# An antibody interface with a charged face of a VapC ribonuclease

The site on this target, a VapC toxin family PIN domain ribonuclease, posed a problem of charge and shape. Its helices and loops presented many arginines and lysines, interspersed with acidic and hydrophobic side chains. A binder had to repay the cost of stripping water from those charges while fitting the surface between them.

Target sequence: MIPINILLDTTILIDIFRGCRPAIDWLKSQSDKNIGISGFAVFEILQGSRNKEEMLSLQKKLEKFPVFWPTEDDCNRALATFANLYLSHGVEVIDVLIAYTTIGLDIPIVTLNEKHFKPISGLKTIIPYQ

Starting antibody Fv: VH: QVQLVQSGAEVKKPGESVKVSCKASGYTFISYDIHWVRQAPGQGLEWMGWILLSRGLTQYNEKFKGRVTITADKSTSTAYMELSSLRSEDTAVYYCARTFLGSIYWGQGTTVTVSS VL: DIQMTQSPSSLSASVGDRVTITCKASQNIDDDLAWYQQKPGKAPKLLISSADILQSGVPSRFSGSGSGTDFTLTISSLQPEDFATYFCQQYYLQPGTFGQGTKVEIK

Backbone model:
Amino acid sequence: MIPINILLDTTILIDIFRGCRPAIDWLKSQSDKNIGISGFAVFEILQGSRNKEEMLSLQKKLEKFPVFWPTEDDCNRALATFANLYLSHGVEVIDVLIAYTTIGLDIPIVTLNEKHFKPISGLKTIIPYQ
Amino acid sequence: QVQLVQSGAEVKKPGESVKVSCKASGYTFISYDIHWVRQAPGQGLEWMGWILLSRGLTQYNEKFKGRVTITADKSTSTAYMELSSLRSEDTAVYYCARTFLGSIYWGQGTTVTVSS
Amino acid sequence: DIQMTQSPSSLSASVGDRVTITCKASQNIDDDLAWYQQKPGKAPKLLISSADILQSGVPSRFSGSGSGTDFTLTISSLQPEDFATYFCQQYYLQPGTFGQGTKVEIK
Repeated sequence: MIPINILLDTTILIDIFRGCRPAIDWLKSQSDKNIGISGFAVFEILQGSRNKEEMLSLQKKLEKFPVFWPTEDDCNRALATFANLYLSHGVEVIDVLIAYTTIGLDIPIVTLNEKHFKPISGLKTIIPYQ
Repeated sequence: QVQLVQSGAEVKKPGESVKVSCKASGYTFISYDIHWVRQAPGQGLEWMGWILLSRGLTQYNEKFKGRVTITADKSTSTAYMELSSLRSEDTAVYYCARTFLGSIYWGQGTTVTVSS
Repeated sequence: DIQMTQSPSSLSASVGDRVTITCKASQNIDDDLAWYQQKPGKAPKLLISSADILQSGVPSRFSGSGSGTDFTLTISSLQPEDFATYFCQQYYLQPGTFGQGTKVEIK
């Protein structure tokens, strides 16, 4: 098993997949990192498909990345955090699950949506470009 | 059904401007980028520029930077490409296209003729 | 920007011939390559995405292959409706650039 250094969230993956220059340049600068993605990010990306050809293209792009799922403990902690933060901060279920997958791996998540993750303590975030 | 419908053909004189519209339907307009591509008679396809509505970003081919402006109206789901200071070599068919990971839909094309 | 170079610029072929068109990228584009067919007066029609994913409604005689920098479009048995111009396009890095085109003409 190759140790993973960072997870990419959906926002970064979409920019990479559309060929955005800052995203591609950032990715090239990370040649010393082992990059993974959350299974929930895979769901979010595939949910954007409108036809069979888009689904196949996205699946082909996503095959490059090892996929991680939360443990049972991660899920229980995500549930507790969701219950504490939903009414006060409007946290999204998927974001909390991604966050606790990331926290459970003890690595940072790379995102353009730091604000969505900011209420969740213990999560390290990286904003790779603007 | 994704559909891109462009405005009609235009005849212009050198030095004038042209603005081509591209009305999108059948998908969430703001979630996708719109590209503008042109094709001079007997020539290949040439990318002109792009707009990403969700972040308000545009990018232009260096060749056209300064003469091309790409905009959009979210309320009408319409993208626009305006090319100024027209020259005879700008005579071409202008296409709008929605692209994402090998999913591409083209407008029907707008013929712009620049002649004195 | 990533340059896309097609070979040949044109070719003459007969119905039933096997036709091969190549496209070379100036740098690695993984498999982010599309193939288009264009007939006079018409917008380009997408045939193949991701180097080898055949689009719905496109005949199975069309196929694509390749990754990295070298890509091939193959028509296994040319039909009368296949006389057209063919373009490749990379979408690995914006701006998505096109090959110059290959005109397939009747012999």

Nothing was measured in the laboratory; structures and outcomes alike were computed. Each step was compared with the template, the best design up to that point. Numbering runs sequentially along each chain, not by an antibody scheme. Binder residues are marked VH or VL, and unmarked residues belong to the target.

## R18 and the heavy-chain loops

The first step combined VH Y32A, VL D32E and VL Q94N, and predicted binding was far poorer. VH Y32 had hydrogen-bonded to the G48 backbone and lain against R50, VL D32 had paired with K61, and VL Q94 had hydrogen-bonded along the stretch from R18 to R21. Removing a ring and changing the reach of both polar side chains could have disturbed any of these. The variant could not be placed reliably on the target, and the starting design remained the template.

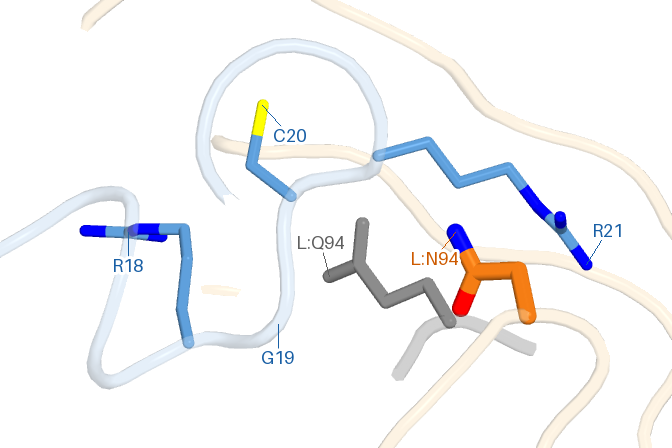
VL Q94N near R18, G19, C20 and R21, with the variant overlaid on the earlier pose (in close-ups, old side chains are gray, new ones orange and target residues blue). The close-ups each come from a single predicted structure, whose polar contacts are dashed; some don't hold up in repeat predictions, and the text doesn't count them.

Following VH L52D, the modelled complex showed improved binding. The leucine in CDR-H2 had merely rested against R18, whereas the aspartate formed a salt bridge with it, as VH D33 already did. The added charge pairing probably outweighed the accompanying approach of the positive VH R55 to R18. This variant became the template.

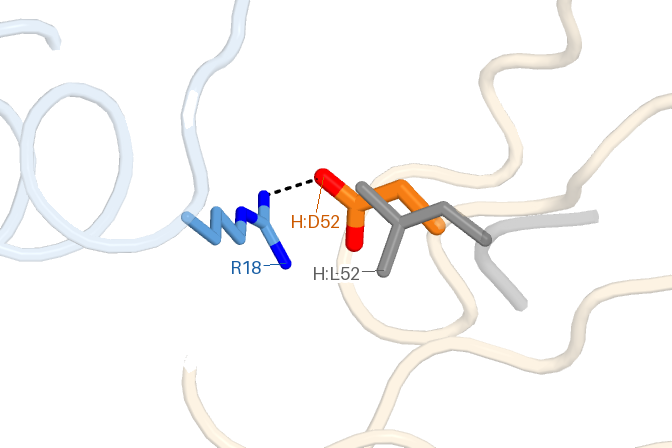
VH L52D beside R18.

The binder was next changed by VH Y27D, VH D52Q and VL L54G, and predicted binding was impaired. VH D27 gained a salt bridge with R50, while VL 54 stayed marginal to E53. The neutral VH Q52 touched R18 without pairing with its charge, although the repulsion involving VH R55 disappeared. Losing that salt bridge was a plausible cause, given the preceding step, but was not isolated here. The template was retained.

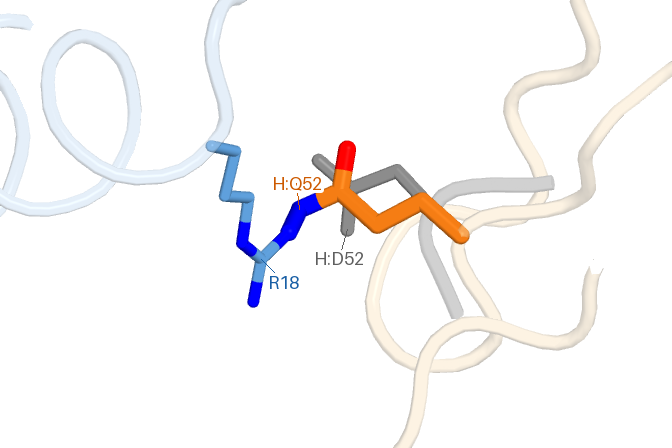
VH D52Q beside R18.

With VH L101P, binding held roughly steady according to the model. Proline preserved the leucine's hydrophobic contacts with F17 and L58. Its neighbour in CDR-H3, VH F100, reached G48 and S49, and VL S56 gained a hydrogen bond to E53. These additions brought no net benefit, and the substitution was set aside.

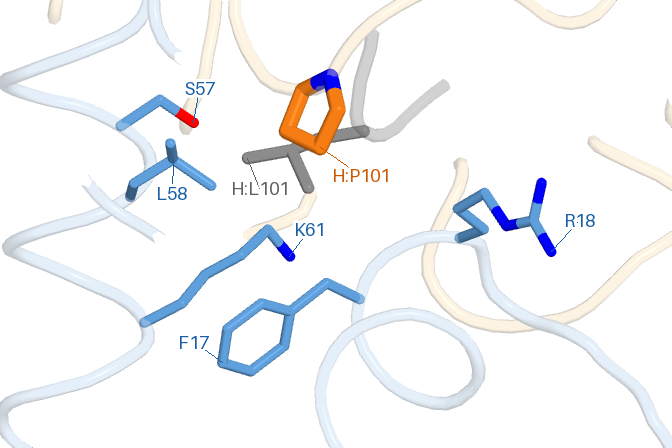
VH L101P among F17, R18, S57, L58 and K61.

The variant combining VH L101P with VL G96W was predicted to bind better. VH P101 now contacted L58 but not F17, VH F100 again reached G48 and S49, and VH W50 met C20. Since proline alone had been neutral, the gain appeared to require the tryptophan, by itself or in concert. VL 96 made no stable target contact before or after, so its new bulk may have braced the neighbouring loops. Both substitutions entered the template.

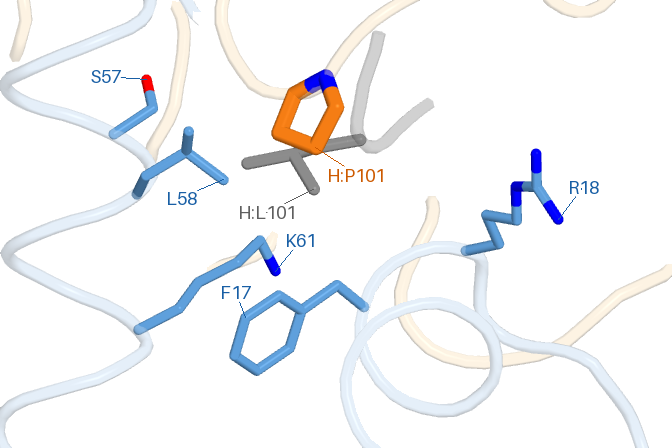
VH L101P, in the variant with VL G96W, near F17, R18, S57, L58 and K61.

## The light chain and the basic patches

With VL D31S, VL S50D and VL L54H adopted, the target was expected to be held more tightly. VL D50 preserved the serine's hydrogen bond to S57 and backbone bond to K60, fitted against S57, and added a salt bridge with K61. VL S31 largely withdrew from K60, and VL H54 remained peripheral to E53. Elsewhere, VH P101 reached K61 while VL D30 lost some contact with K64. Moving an acid to where it could meet K61 was the likeliest explanation, though no substitution was tested alone. All were carried forward.

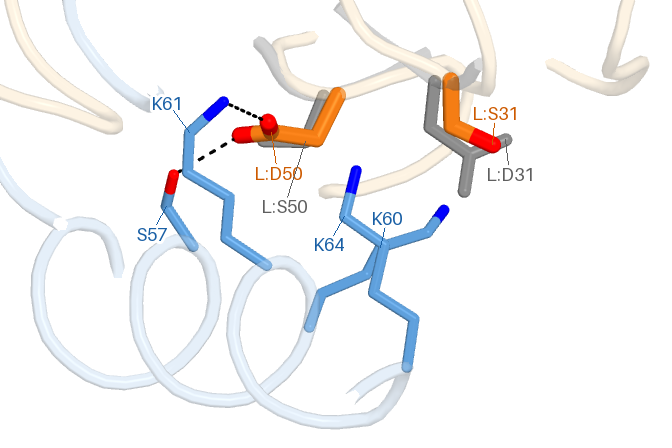
VL S50D and VL D31S near S57, K60, K61 and K64.

The verdict on VL S31N, VL L93M and VL P95R was much poorer predicted binding. VL N31 moved against K60, and VL M93 kept the leucine's contacts with R21 and I24. VL R95, however, made no stable contact where proline had grazed R21. The VL Q94 backbone bond to R21, the VL D50 bridge to K61 and the VH W50 contact with C20 all vanished. Loss of proline's constraint on CDR-L3, or a positive charge near R21, may have contributed. None was kept.

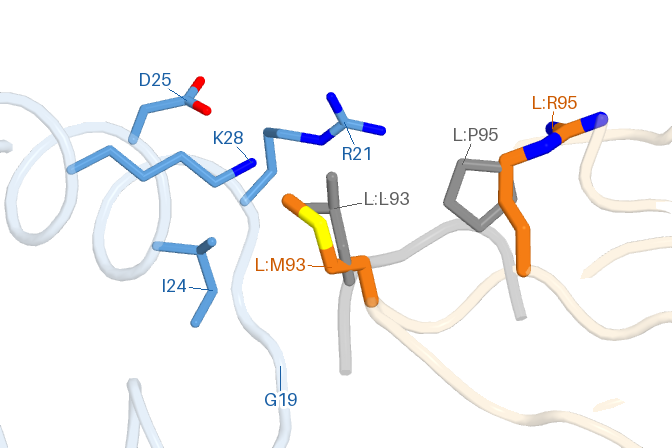
VL L93M and VL P95R near G19, R21, I24, D25 and K28.

Following VH R55N, VH Y105F and VL D50L, the complex showed weaker modelled binding. VH N55 gave up the salt bridge to D15, and VH F105 lost a faint contact with N51. VL L50 lay against S57, K60 and K61 but could supply neither the aspartate's side-chain hydrogen bond nor its charge. VH S103 also lost its bond to E54. New hydrogen bonds from VH S31 to R50 and VH Y32 to E54 apparently did not compensate, and the template stood.

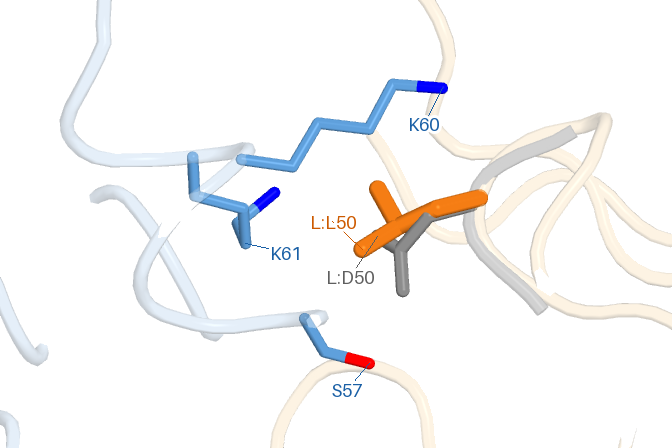
VL D50L near S57, K60 and K61.

## The rim of the site

The binder was changed by VH Y32H, with no net effect on predicted binding. The tyrosine by now only brushed G48 and R50, and histidine made no lasting contact. The salt bridge between VH R98 and E54 also disappeared, at no evident overall cost. Tyrosine was retained.

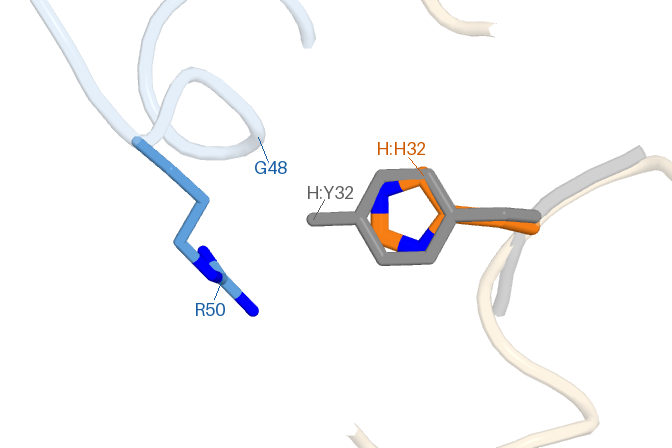
VH Y32H near G48 and R50.

With VL Q27D, computed binding stayed about level. Glutamine had hydrogen-bonded to K28, whereas the shorter aspartate scarcely reached it. A complementary charge seemed to offer little at that distance, and the template was unchanged.

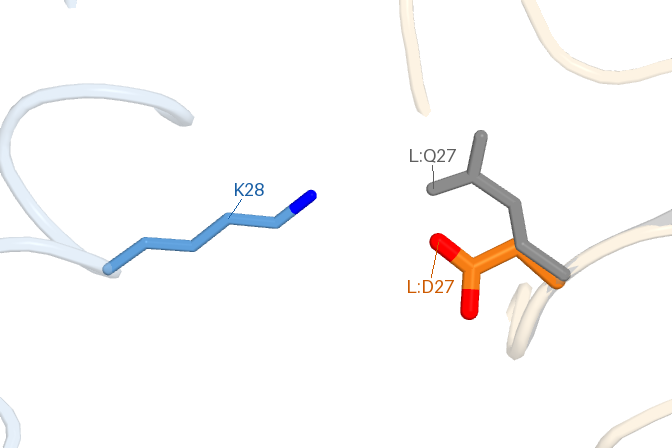
VL Q27D beside K28.

The VL P95E variant was predicted to bind worse and was dropped. Glutamate turned a glancing contact with R21 into a salt bridge, but the VL Q94 bond to the R18 backbone, the VH W50 contact with C20 and the VH S103 bond to E54 were lost. Both charges tried at VL 95 had thus disturbed the adjacent glutamine, suggesting that proline mattered for the shape of the loop.

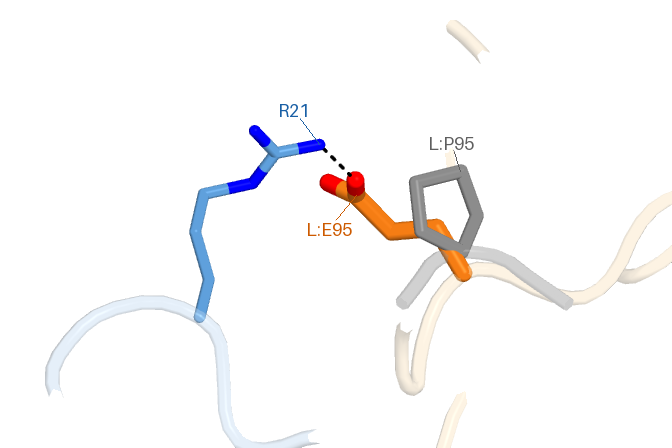
VL P95E beside R21.

With VH W50F and VL A51L in place, the target was expected to be held about equally tightly. Phenylalanine reproduced the tryptophan's contacts with R18 and C20, so a smaller aromatic ring appeared sufficient. VL L51, like the alanine, only skirted K60, and VL Q94 gained contact with C20. Neither substitution was adopted.

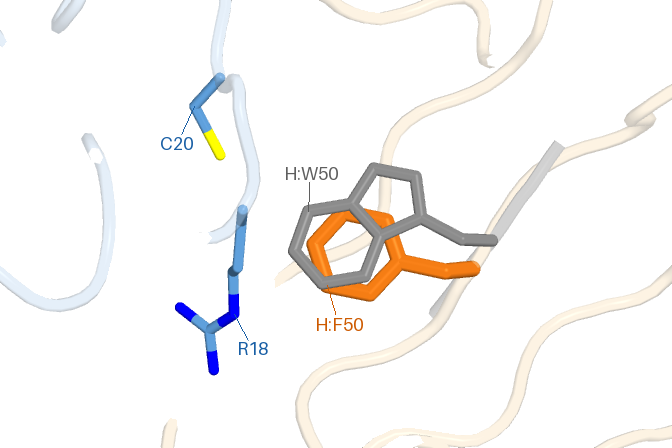
VH W50F near R18 and C20.

## Heavy-chain contacts from D15 to L58

The result of VH Y32E, VH R55L and VH P101L was far poorer predicted binding. Together they replaced the ring near G48 and R50 with an acid, removed the partner of D15, and restored leucine where proline had met L58 and K61. Leucine had served at VH 101 in earlier templates, making the other substitutions likelier causes. No dependable pose emerged to settle the matter, and the variant was discarded.

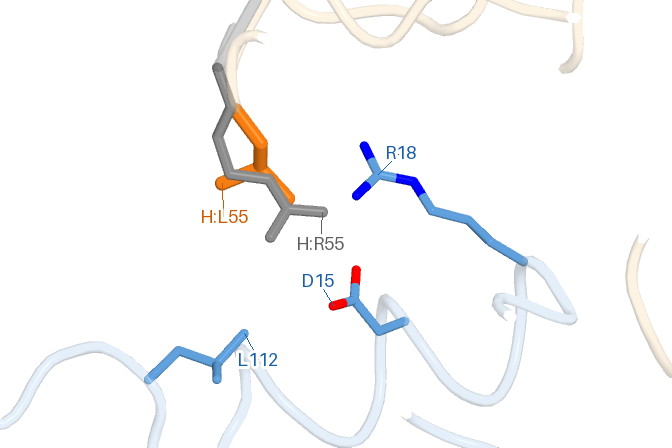
VH R55L near D15, R18 and L112, with the variant overlaid on the earlier pose.

Following VH Y32Q, the modelled complex showed impaired binding. The light touch on G48 and R50 and the VH R98 bridge to E54 were lost, while VL I53 gained contact with E53. Histidine had caused the same losses without penalty, so the contacts did not explain the difference. A flat aromatic ring at VH 32 may have supported the surrounding loops, and tyrosine stayed.

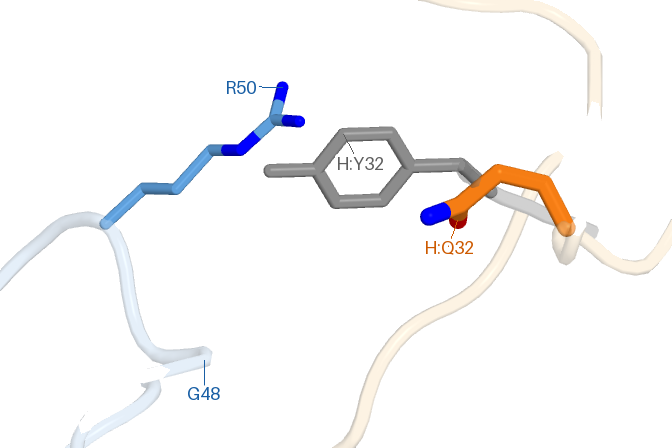
VH Y32Q near G48 and R50.

The binder was changed by VH D33N, VH P101M and VH S103V, and predicted binding fell sharply. VH M101 reached I14 and F17 as well as L58, leaving K61. Meanwhile VH N33 lost the salt bridge to R18, and VH V103 had no hydroxyl to offer E54. VH R98 left E54 and lay near the like-charged R50, and the VH G102 backbone released S57. Broader hydrophobic contact seemingly could not offset these polar losses, and the template was retained.

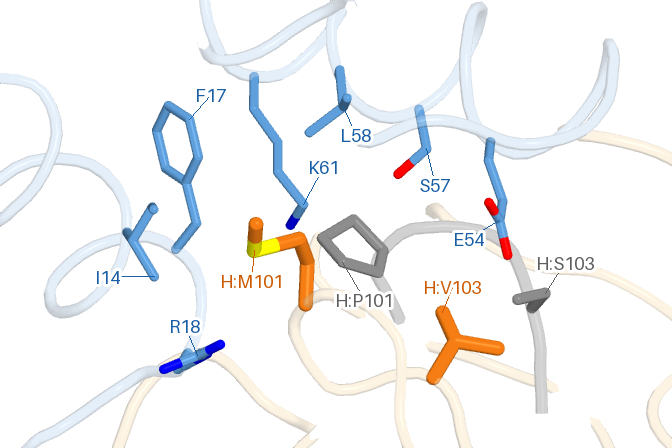
VH P101M and VH S103V among I14, F17, R18, E54, S57, L58 and K61.

With VH R55Y, VH R98G and VL S31G, binding dropped steeply according to the model. The arginines' bridges to D15 and E54 were removed, along with the serine's slight contact with K60. VH Y55 lay against L27 and F65, but in a different pose of the whole binder. The arginines may therefore have helped to orient the Fv. The variant was set aside.

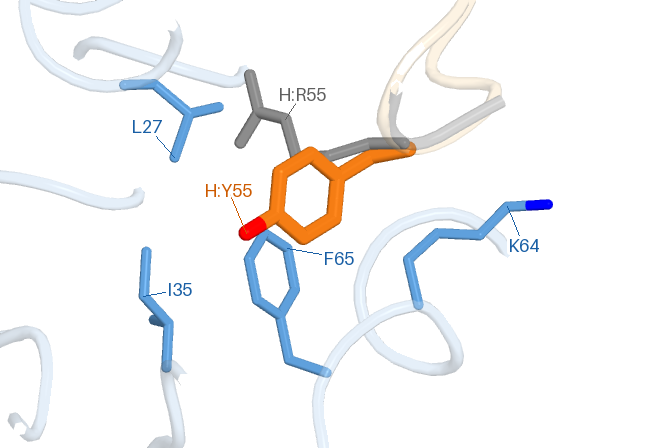
VH R55Y near L27, I35, K64 and F65, with the earlier binder overlaid on the new pose.

The VH F100I variant was predicted to bind worse and was not kept. Phenylalanine had spanned G48, S49, E54 and L58, whereas isoleucine touched only E54. VH Y32 gained a hydrogen bond to R50, and VH R98 lost its bridge to E54. The smaller, branched side chain probably could not cover the surface occupied by the ring.

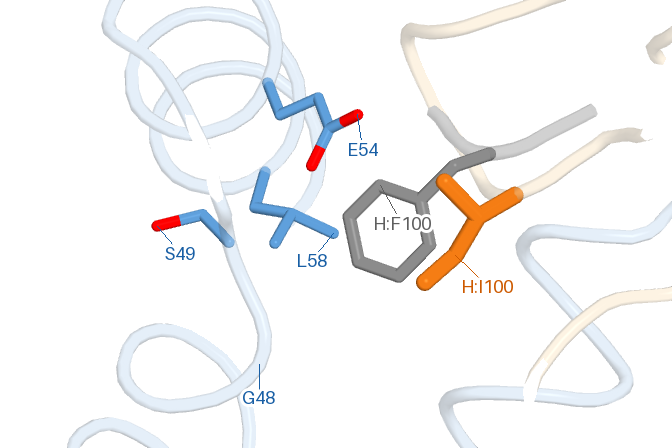
VH F100I among G48, S49, E54 and L58.

## The assembled interface

The best design was the template from the sixth step, carrying VH L52D and L101P with VL D31S, S50D, L54H and G96W. Its interface was modelled with confidence, and its predicted binding was far better than that of the starting Fv.

Final design: VH: QVQLVQSGAEVKKPGESVKVSCKASGYTFISYDIHWVRQAPGQGLEWMGWIDLSRGLTQYNEKFKGRVTITADKSTSTAYMELSSLRSEDTAVYYCARTFPGSIYWGQGTTVTVSS VL: DIQMTQSPSSLSASVGDRVTITCKASQNIDSDLAWYQQKPGKAPKLLISDADIHQSGVPSRFSGSGSGTDFTLTISSLQPEDFATYFCQQYYLQPWTFGQGTKVEIK

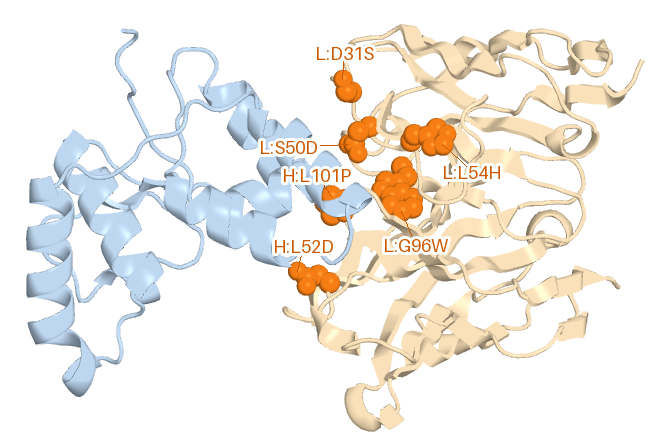
The final complex, with the target pale blue, the binder pale orange and side chains differing from the start as orange spheres.

The predictions favoured acids placed within reach of the target's basic residues: VH D33 and D52 at R18, and VL D32 and D50 at K61, flanked by VL D52 at K60 and VL D30 at K64. The target's acids were met by VH R55 at D15 and by VH R98 and the VH S103 hydroxyl at E54, although these positions were varied only in combination.

Between the charges, the favoured surface had a broad aromatic at VH 100, proline or leucine at VH 101 against L58, and aromatic rings at VH 32 and VH 50. In CDR-L3 it had VL Q94 bonding along R18 to R21, proline at VL 95 and, in the presence of VH P101, tryptophan at VL 96. The predictions argued against neutralising paired charges, replacing those rings with non-aromatic side chains, or gaining a salt bridge at the expense of a loop's existing contacts.